Design review of an antibody Fv against a Psittacicella CRM domain-containing protein

The target is a CRM domain-containing protein from Psittacicella, with the sequence: MALKLTPAVKKELFGLSHDLKPVVMIGQNLLTDSLIAEFNNSIDHHELIKVKMSFEGDTSAERKEIRQAICQEILNQTTGVELIKIIGNIAVFYKPSKARKVEEKLKLWRASRG

The starting Fv, numbered sequentially along each chain, is: VH: QVQLLESGAELARPGASVKLSCKASGYTSTYVSFQWVRQRPGQGLEWIGAIILNSGDTRYSQKFKGKATLTADTSSSTASMQLSSLASEDSAVYYCARADGTDIYWGQGTSVTVSS VL: DIQMTQSPSSLSASLGGKVTITCKANQDIFKFLAWYQHKPGKGPRLLIYYASKLESGISSRFSGSGSGRDYSFSISNLEPEDAATYYCLQGLSSPITFGGGTKLEIK

Modelled complex:
Amino acid sequence: MALKLTPAVKKELFGLSHDLKPVVMIGQNLLTDSLIAEFNNSIDHHELIKVKMSFEGDTSAERKEIRQAICQEILNQTTGVELIKIIGNIAVFYKPSKARKVEEKLKLWRASRG
Amino acid sequence: QVQLLESGAELARPGASVKLSCKASGYTSTYVSFQWVRQRPGQGLEWIGAIILNSGDTRYSQKFKGKATLTADTSSSTASMQLSSLASEDSAVYYCARADGTDIYWGQGTSVTVSS
Amino acid sequence: DIQMTQSPSSLSASLGGKVTITCKANQDIFKFLAWYQHKPGKGPRLLIYYASKLESGISSRFSGSGSGRDYSFSISNLEPEDAATYYCLQGLSSPITFGGGTKLEIK
């Protein structure tokens, strides 16, 4: 079942991601089962991750389409994952753990900053 | 450069089983998949399935469910494929390929001949 | 699954000539397409990845182009060692899928 997040929650999750470093790298070679396995392992452990996409495109419009296609393929091959935002070559994804709802994660994050 | 060491050619009778292996060297990633493909005489390449080295997760082509069983040994970086209930149509060259998120490397192939 | 239609199935050409092979996908594959050379007794050899990028160590006589669903591969200045079967392969979505192959003979 798809995760449903409000725009406000997505904005907070994006803010939470600011200090994260990318943990999954996607290049111009084939998207493979190994990439999806790496993605799932990372997001199951961290819940909120950055994916860096490194590729070439002929135009700005083509580059945007490729970025969106990569992210959509990740979503197609995963469950319970939400795309939070794409900025440049970085995509931010979120998957709640079974033990923690998104609201609980945001409360913990706000408390750790306080 | 990554090198794949594949097991040797197999000659088998109908109904038997064989186990092919594929060992990778020179790799640097822990999230490696091994892809298995075959080519029957006069035919194109057919995808059989894939296994993720570190998790053991498998995917199979519907055609090869029940025919092929994939396993992996992370300590030796070795993937294996068991082919069961062999028939003449299983005579083919079988290839393994090591794939990570950036590269794919193919083996030279292992011949399997099933004869009565 | 993404289907790849490769044509022609076979070609015959003269030394020094040029050939072009095509692959068409049944959906957009966003340049996640590779071209392989396959000779009997050897594993497939990567020539071109990401539709047009030449693999390290591969002759610039090999080239690729295309986008969307339609991709082309060419070999110029044909040499005897180019006799082989050539395959396209899509890598956007699992399972990976191949074109039917093109057998190239040098006459």

All structures and binding effects described here come from computational prediction, not from laboratory measurement.

The first design makes VH I104R in CDR-H3, VL Y49S in the framework and VL Q90D in CDR-L3. VH I104 rests against target L30, which VL Q90 only grazes, and VL Y49 lies against target N29. Should the binder carry these edits, its predicted affinity will fall sharply. The model cannot place it reliably, perhaps because new charges sit poorly near a leucine and serine covers less surface than tyrosine. The starting sequence remains the baseline.

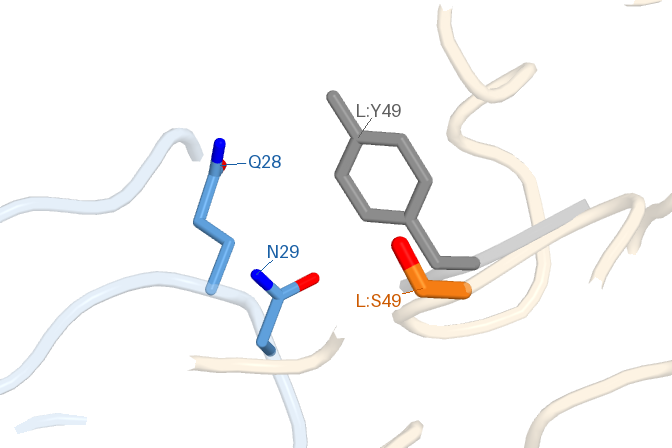
VL Y49S is overlaid on the baseline pose near target Q28 and N29, with the old side chain gray, the new one orange and target residues blue. These views use one predicted model apiece and draw its polar contacts as dashes; the text follows the consensus of the predictions, so the two can differ.

The second design makes VL F32L in CDR-L1 and VL Y50P and K53S in CDR-L2. VL F32 contacts target Q28 and I70. VL Y50 lies against target Q28, F55 and E56 and hydrogen bonds to the E56 backbone, while VL K53 forms a salt bridge with E56. The set greatly weakens predicted binding. No dependable pose emerges, plausibly because aromatic surface and a charge pair disappear together.

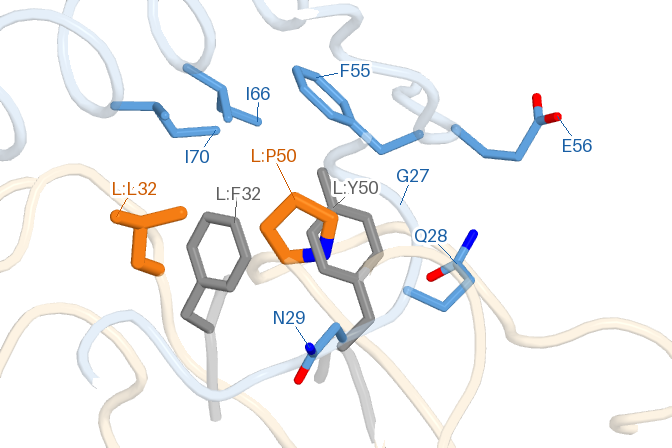
VL F32L and Y50P are shown with target Q28, F55, E56 and I70.

The third design combines VH A50F in CDR-H2, VH G101N in CDR-H3 and VL K31R in CDR-L1. VH A50 scarcely reaches target D33, VH G101 skims target L30 and S34, and VL K31 pairs with target D58 and E62. For this binder, the combination is predicted to help binding, and it becomes the baseline. VH F50 now presses against D33, and VL R31 keeps the salt bridges. VH N101 lies against target L35 and hydrogen bonds to target E38 and the M25 backbone. VH Q35 also bonds to D33, although VH R59 loses its salt bridge there. Larger side chains probably fill unused space, but no single edit can be credited.

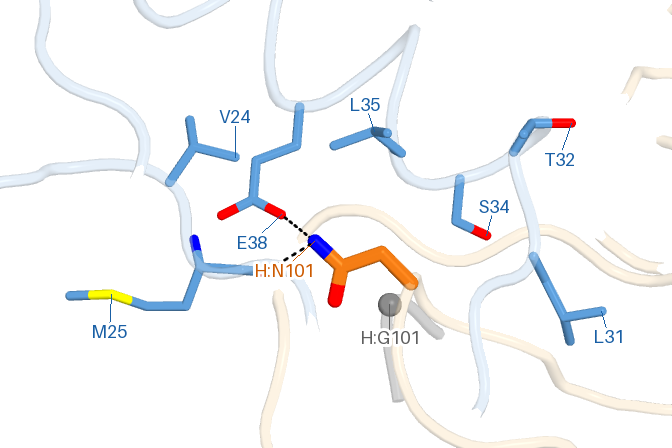
VH G101N is shown with target M25, S34, L35 and E38.

The fourth design makes VH I52N in CDR-H2, VL F32Y and VL L89K in CDR-L3. VH I52 meets target A37, VL F32 sits among target Q28, L30, I66 and I70, and VL L89 brushes target L31. Within the binder, these changes markedly decrease its computed affinity, and its placement becomes uncertain. Each puts a polar or charged group beside nonpolar target surface, where shedding water is likely to be costly.

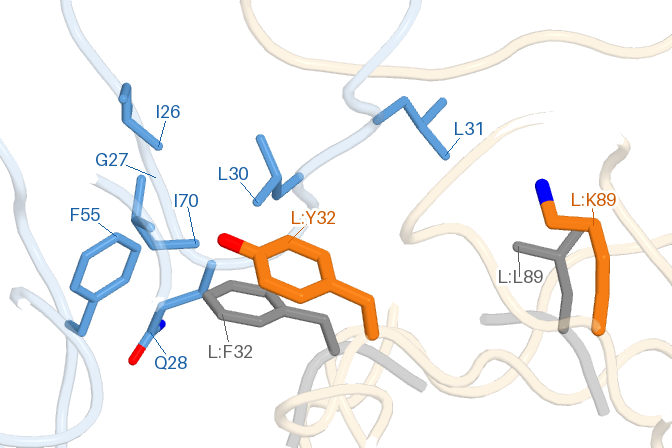
VL F32Y and L89K are overlaid on the baseline pose near target Q28, L30, L31 and I70.

The fifth design makes VH Y31M in CDR-H1, VL Y50N, and VL S93T in CDR-L3. VH Y31 lies against target E38 and N41 and hydrogen bonds to N41, VL Y50 covers target Q28, F55 and E56, and VL S93 bonds to target E73. The set is predicted to be unfavorable for binding. VH M31 contacts target A37, E38 and N41 without the hydrogen bond, and VL T93 nearly loses E73. VL N50 bonds to the target G27 backbone but gives up the ring's packing, which may be the main cost.

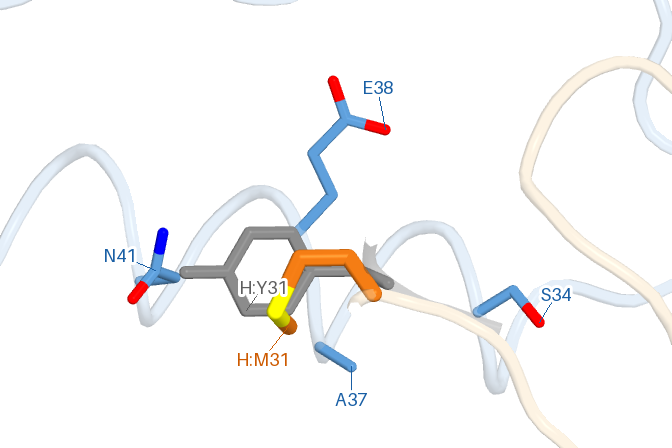
VH Y31M is shown with target S34, A37, E38 and N41.

The sixth design makes VL K53R along with VL S94T and I96K in CDR-L3. VL K53 pairs with target E56, VL S94 hydrogen bonds to target T32 and D33, and VL I96 lies at the fringe of target L31 and D33. With these edits applied, binding is expected to be much reduced. The pose shifts, VL R53 trades the salt bridge for a bond to the E56 backbone, and VL T94 has no lasting contact. VL K96 gains a salt bridge with D33, which apparently does not make up for the rearrangement.

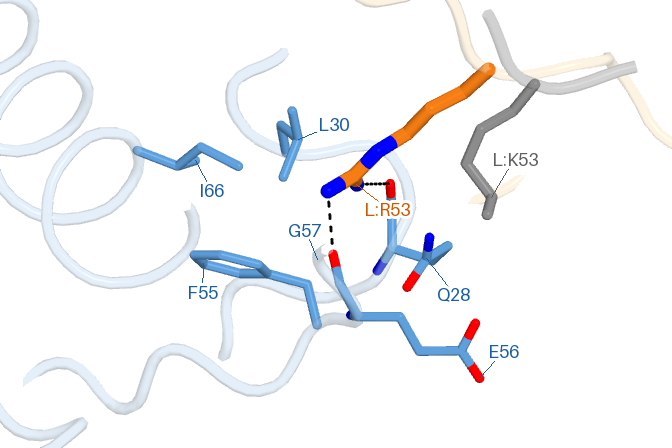
VL K53R is shown near target F55, E56 and G57, with the baseline binder overlaid on the new pose.

The seventh design makes VH F50E, VL F30L in CDR-L1, and VL S94F and P95I in CDR-L3. VH F50 and VL S94 engage target D33, with VL P95 just within reach, while VL F30 lies along target E65, I66 and A69. Should the binder carry this set, its modelled affinity will drop steeply. It finds no reliable position. A glutamate facing D33 probably repels it, and losing the proline may reshape the loop.

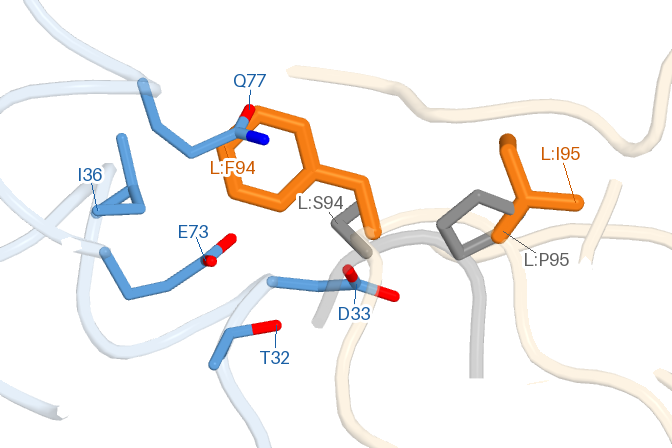
VL S94F and P95I are overlaid on the baseline pose near target T32, D33, E73 and Q77.

The eighth design makes VH Q35L in CDR-H1 with VL R31K, Y50F and S94P. VH Q35 and VL S94 hydrogen bond to target D33, VL R31 pairs with target D58 and E62, and VL Y50 covers target Q28 and F55 and bonds to the E56 backbone. Together the edits strengthen predicted binding, and all carry forward into the new baseline. VL P94 nestles against target T32, D33, E73 and Q77, and may also stiffen its loop. VL F50 retains Q28 and F55, suggesting that the hydroxyl is dispensable, and VL K31 keeps the salt bridges. VH L35 makes no steady contact, but VH R59 in CDR-H2 regains its salt bridge with D33. Closer packing and this restored pair plausibly outweigh the lost hydrogen bonds.

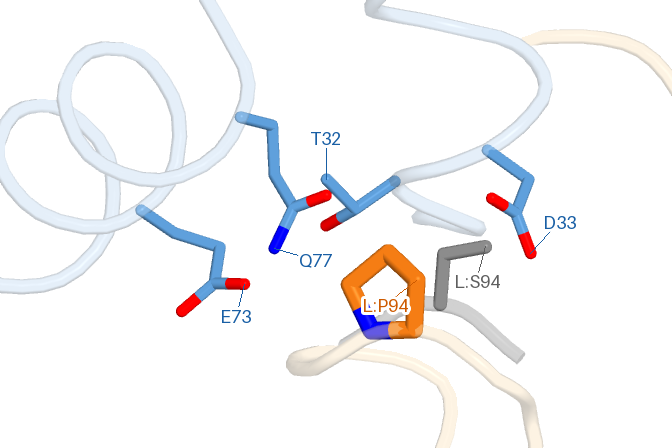
VL S94P is shown with target T32, D33, E73 and Q77.

The ninth design makes VH Y31V, VH N101A and VL S93T. The outgoing residues hydrogen bond, respectively, to target N41, to target M25 and E38, and to target E73. For this binder, the set is predicted to be roughly binding-neutral, so the baseline stays. VH V31 rests on target A37, E38 and N41, VH A101 makes only glancing contacts, and VL T93 keeps the E73 bond and adds packing. The hydrogen bonds from VH 31 and 101 therefore seem replaceable, though gains and losses could be cancelling.

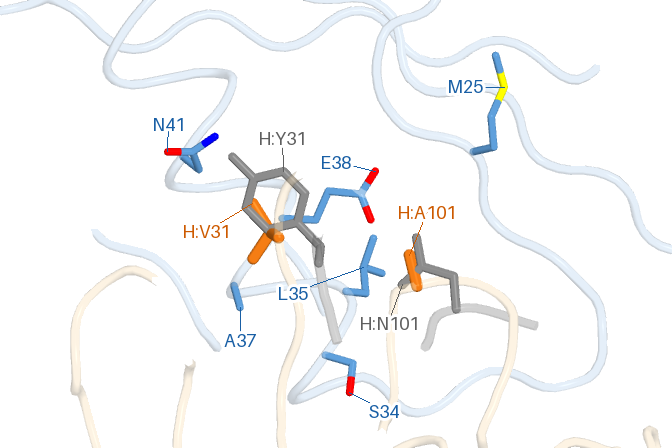
VH N101A and Y31V are shown with target M25, A37, E38 and N41.

The tenth design makes VH F50A and N101Y with VL F30Y and P94S. VH F50 touches target D33, VH N101 bonds to target M25 and E38, VL F30 lines target E65, I66 and A69, and VL P94 meets target T32, D33, E73 and Q77. Within the binder, these changes decrease its predicted affinity. VH Y101 leans on target M25 and L35, but VH A50 nearly loses D33, VL Y30 loses I66, and VL S94 keeps only a hydrogen bond to D33. The backbone bond from VL G91 to T32 also goes. Thinner packing is the likely cause.

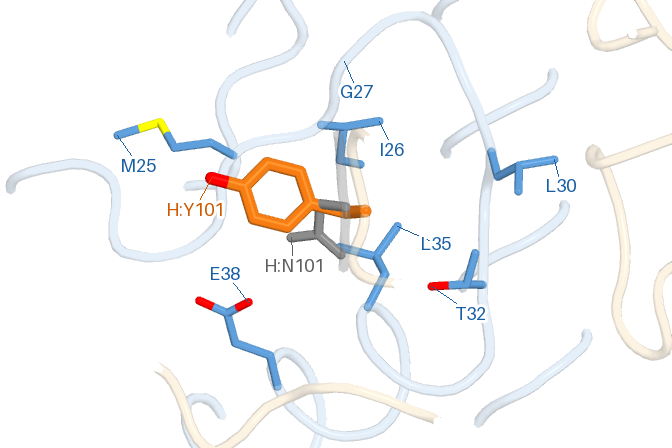
VH N101Y is shown with target M25, L35 and E38.

The eleventh design repeats VH F50A, VL F30Y and VL P94S, this time with VH T102D in CDR-H3. The backbone of VH T102 hydrogen bonds to target N29. The combination is computed to be unfavorable for binding. VH D102 keeps that bond and adds one to the target G27 backbone, but the shared edits lose the same contacts as before. This points toward those three as the cost in both designs, without separating them.

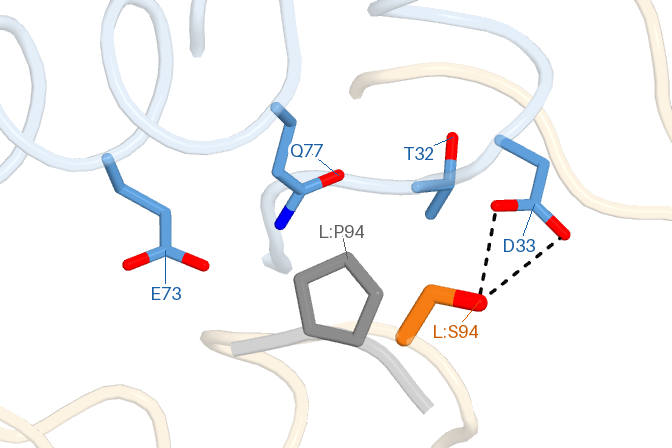
VL P94S is shown with target T32, D33, E73 and Q77.

The twelfth design makes VH Y31S, VH R59K and VL Y49T. VH Y31 engages target E38 and N41, VH R59 pairs with target D33 and hydrogen bonds to target Q77, and VL Y49 covers target Q28 and N29. With these edits applied, predicted binding is reduced. VH S31 retains only E38, VL T49 only N29, and VH K59 no steady partner, while VL K53 loses target E56. Lysine keeps the charge but probably lacks the reach and broad bonding group that let arginine span D33 and Q77.

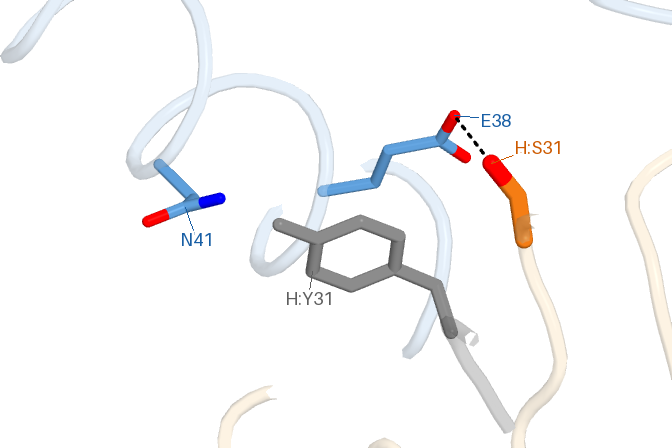
VH Y31S is shown with target E38 and N41.

The thirteenth design makes VH F50Y, VL F50L and VL G91P in CDR-L3. VH F50 contacts target D33, VL F50 contacts target Q28 and F55, and VL G91 forms a backbone-to-backbone hydrogen bond with target T32. Should the binder carry these edits, its computed affinity will fall substantially. VH Y50 still meets D33, but VL L50 loses Q28, VL P91 loses the backbone bond, and VH R59 lets go of its partners. Proline's rigid ring may prevent the loop from lying close to the target chain.

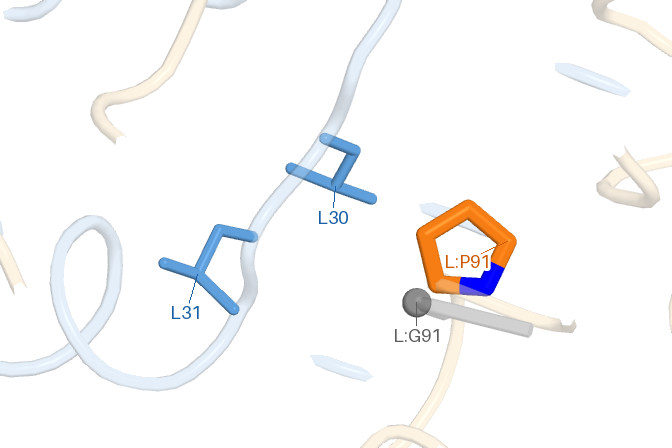
VL G91P is shown with target L30 and L31.

The fourteenth design makes VH D103N in CDR-H3, VL D28Y in CDR-L1, VL F32N and VL P95R. VH D103 and VL P95 lightly touch target N29 and D33, respectively. VL D28 sits near the like-charged target E65, and VL F32 rests on target L30, I66 and I70. The set severely weakens predicted binding and leaves the pose unresolved. Any relief of repulsion is probably outweighed, with a small polar residue on that hydrophobic patch the leading suspect.

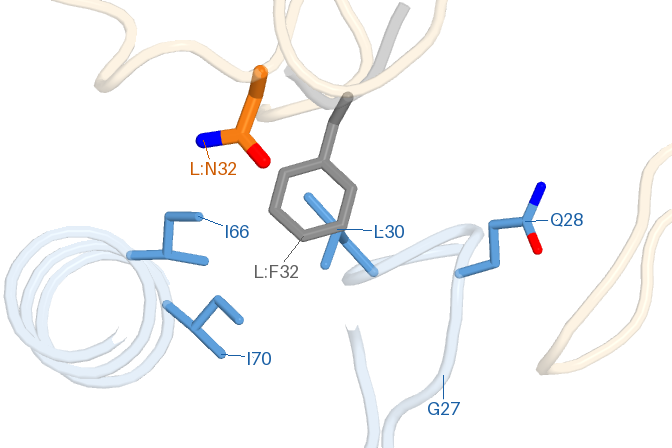
VL F32N is shown with target L30, I66 and I70.

The fifteenth design makes VH Y31Q, VL F32K and VL S93W. VH Y31 hydrogen bonds to target N41, VL F32 covers the target's L30, I66 and I70 patch, and VL S93 bonds to target E73. For this binder, the edits are predicted to hinder binding heavily, and no trustworthy complex results. Lysine likely brings an unpaired charge to the patch, and tryptophan may crowd E73.

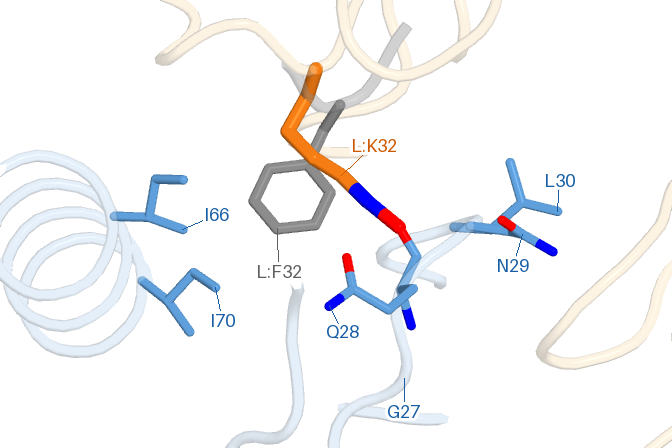
VL F32K is shown with target Q28, L30, I66 and I70.

The sixteenth design makes VH N101D with VL D28Q, F30Y and K31F. VH N101 bonds to target M25 and E38, VL D28 neighbors target E65, VL F30 lines target E65, I66 and A69, and VL K31 pairs with target D58 and E62. Within the binder, these changes greatly decrease its expected affinity, and the model settles on no firm pose. Aspartate probably repels E38, while phenylalanine cannot balance the acidic D58 and E62.

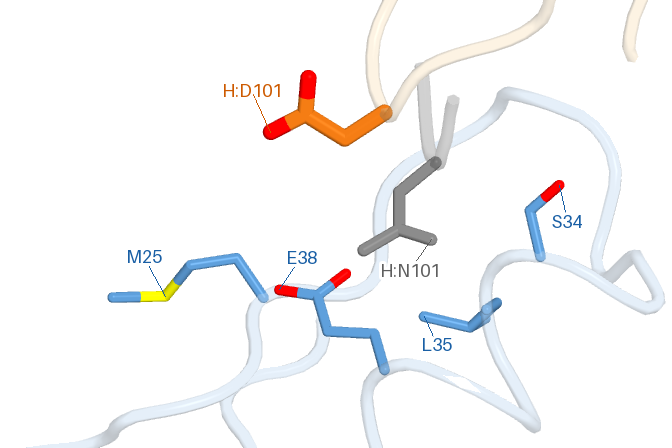
VH N101D is shown with target M25, S34, L35 and E38.

The seventeenth design makes VH S33G in CDR-H1, VH I104M, VL F50I and VL S93K. VH S33 hydrogen bonds to target S34, VH I104 grazes target L31, VL F50 spans target Q28 and F55, and VL S93 bonds to target E73. The set is predicted to be highly unfavorable for binding. VH M104 reaches target L30, but VH G33 loses its bond, VL I50 loses F55, and VL K93 touches E73 without a salt bridge. VL G91 and L92 also lose their backbone bonds to target T32, suggesting that CDR-L3 is unseated.

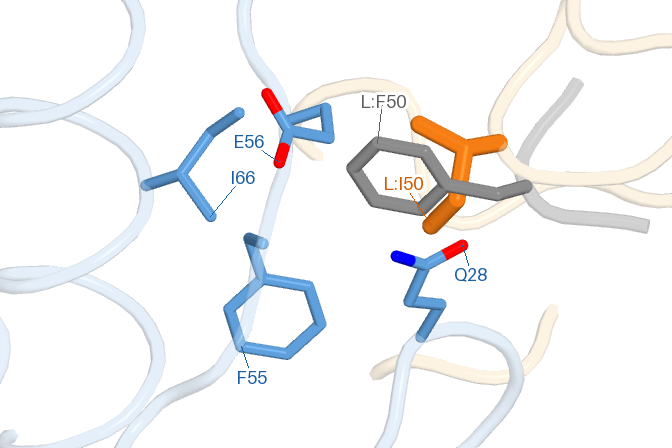
VL F50I is shown with target Q28, F55, E56 and I66.

The eighteenth design makes VH F50A, VH A99V in CDR-H3, VL K31R and VL G91L. VH F50 contacts target D33, VH A99 skims target L31 and S34, VL K31 pairs with target D58 and E62, and VL G91 bonds to the target T32 backbone. With these edits applied, modelled binding is greatly reduced. VH A50 nearly loses D33, VH V99 meets T32, and VL R31 keeps only E62. VL L91 lies against target L30, and its backbone bond moves to L31. The added bulk may displace the loop, although the contacts do not clearly explain so large a loss.

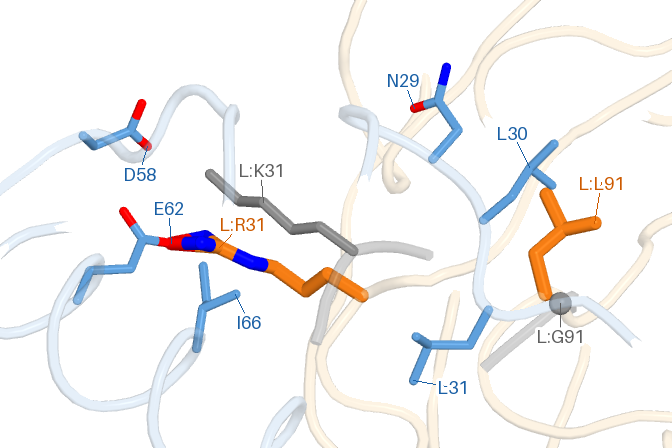
VL K31R and G91L are shown with target L30, L31, D58 and E62.

The eighth design is the best overall, with stronger predicted binding than the start and a moderately confident interface. Its net edits are VH Q35L, A50F and G101N and VL Y50F and S94P, giving the sequence: VH: QVQLLESGAELARPGASVKLSCKASGYTSTYVSFLWVRQRPGQGLEWIGFIILNSGDTRYSQKFKGKATLTADTSSSTASMQLSSLASEDSAVYYCARADNTDIYWGQGTSVTVSS VL: DIQMTQSPSSLSASLGGKVTITCKANQDIFKFLAWYQHKPGKGPRLLIYFASKLESGISSRFSGSGSGRDYSFSISNLEPEDAATYYCLQGLSPPITFGGGTKLEIK

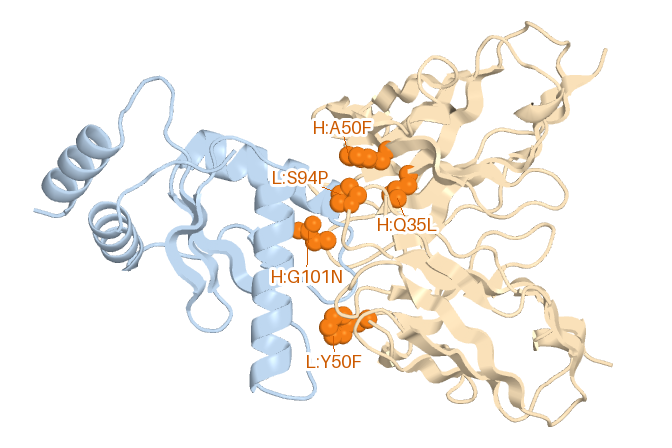
The final complex is shown with the target pale blue, the binder pale orange and side chains that differ from the start as orange spheres.

The predictions favor aromatic cover from the light chain: VL F32 on target L30, I66 and I70, VL F30 along target E65, I66 and A69, VL Y49 over target Q28 and N29, and phenylalanine or tyrosine at VL 50 against target Q28 and F55. Around target T32 and D33, they favor glycine at VL 91, serine or threonine at VL 93, proline at VL 94 and phenylalanine at VH 50. The target's acidic residues suit positive partners, with VH R59 at D33, VL K53 at E56, and lysine or arginine at VL 31 for D58 and E62. VH 31 and 101 appear more tolerant, accepting tyrosine with asparagine or valine with alanine.

The predictions argue against replacing VL F32 or G91, removing the ring at VL 50, placing acids beside target D33 or E38, and putting charges against the target's leucines. Because every design changes several residues together, these preferences are inferred from combinations rather than established for single edits.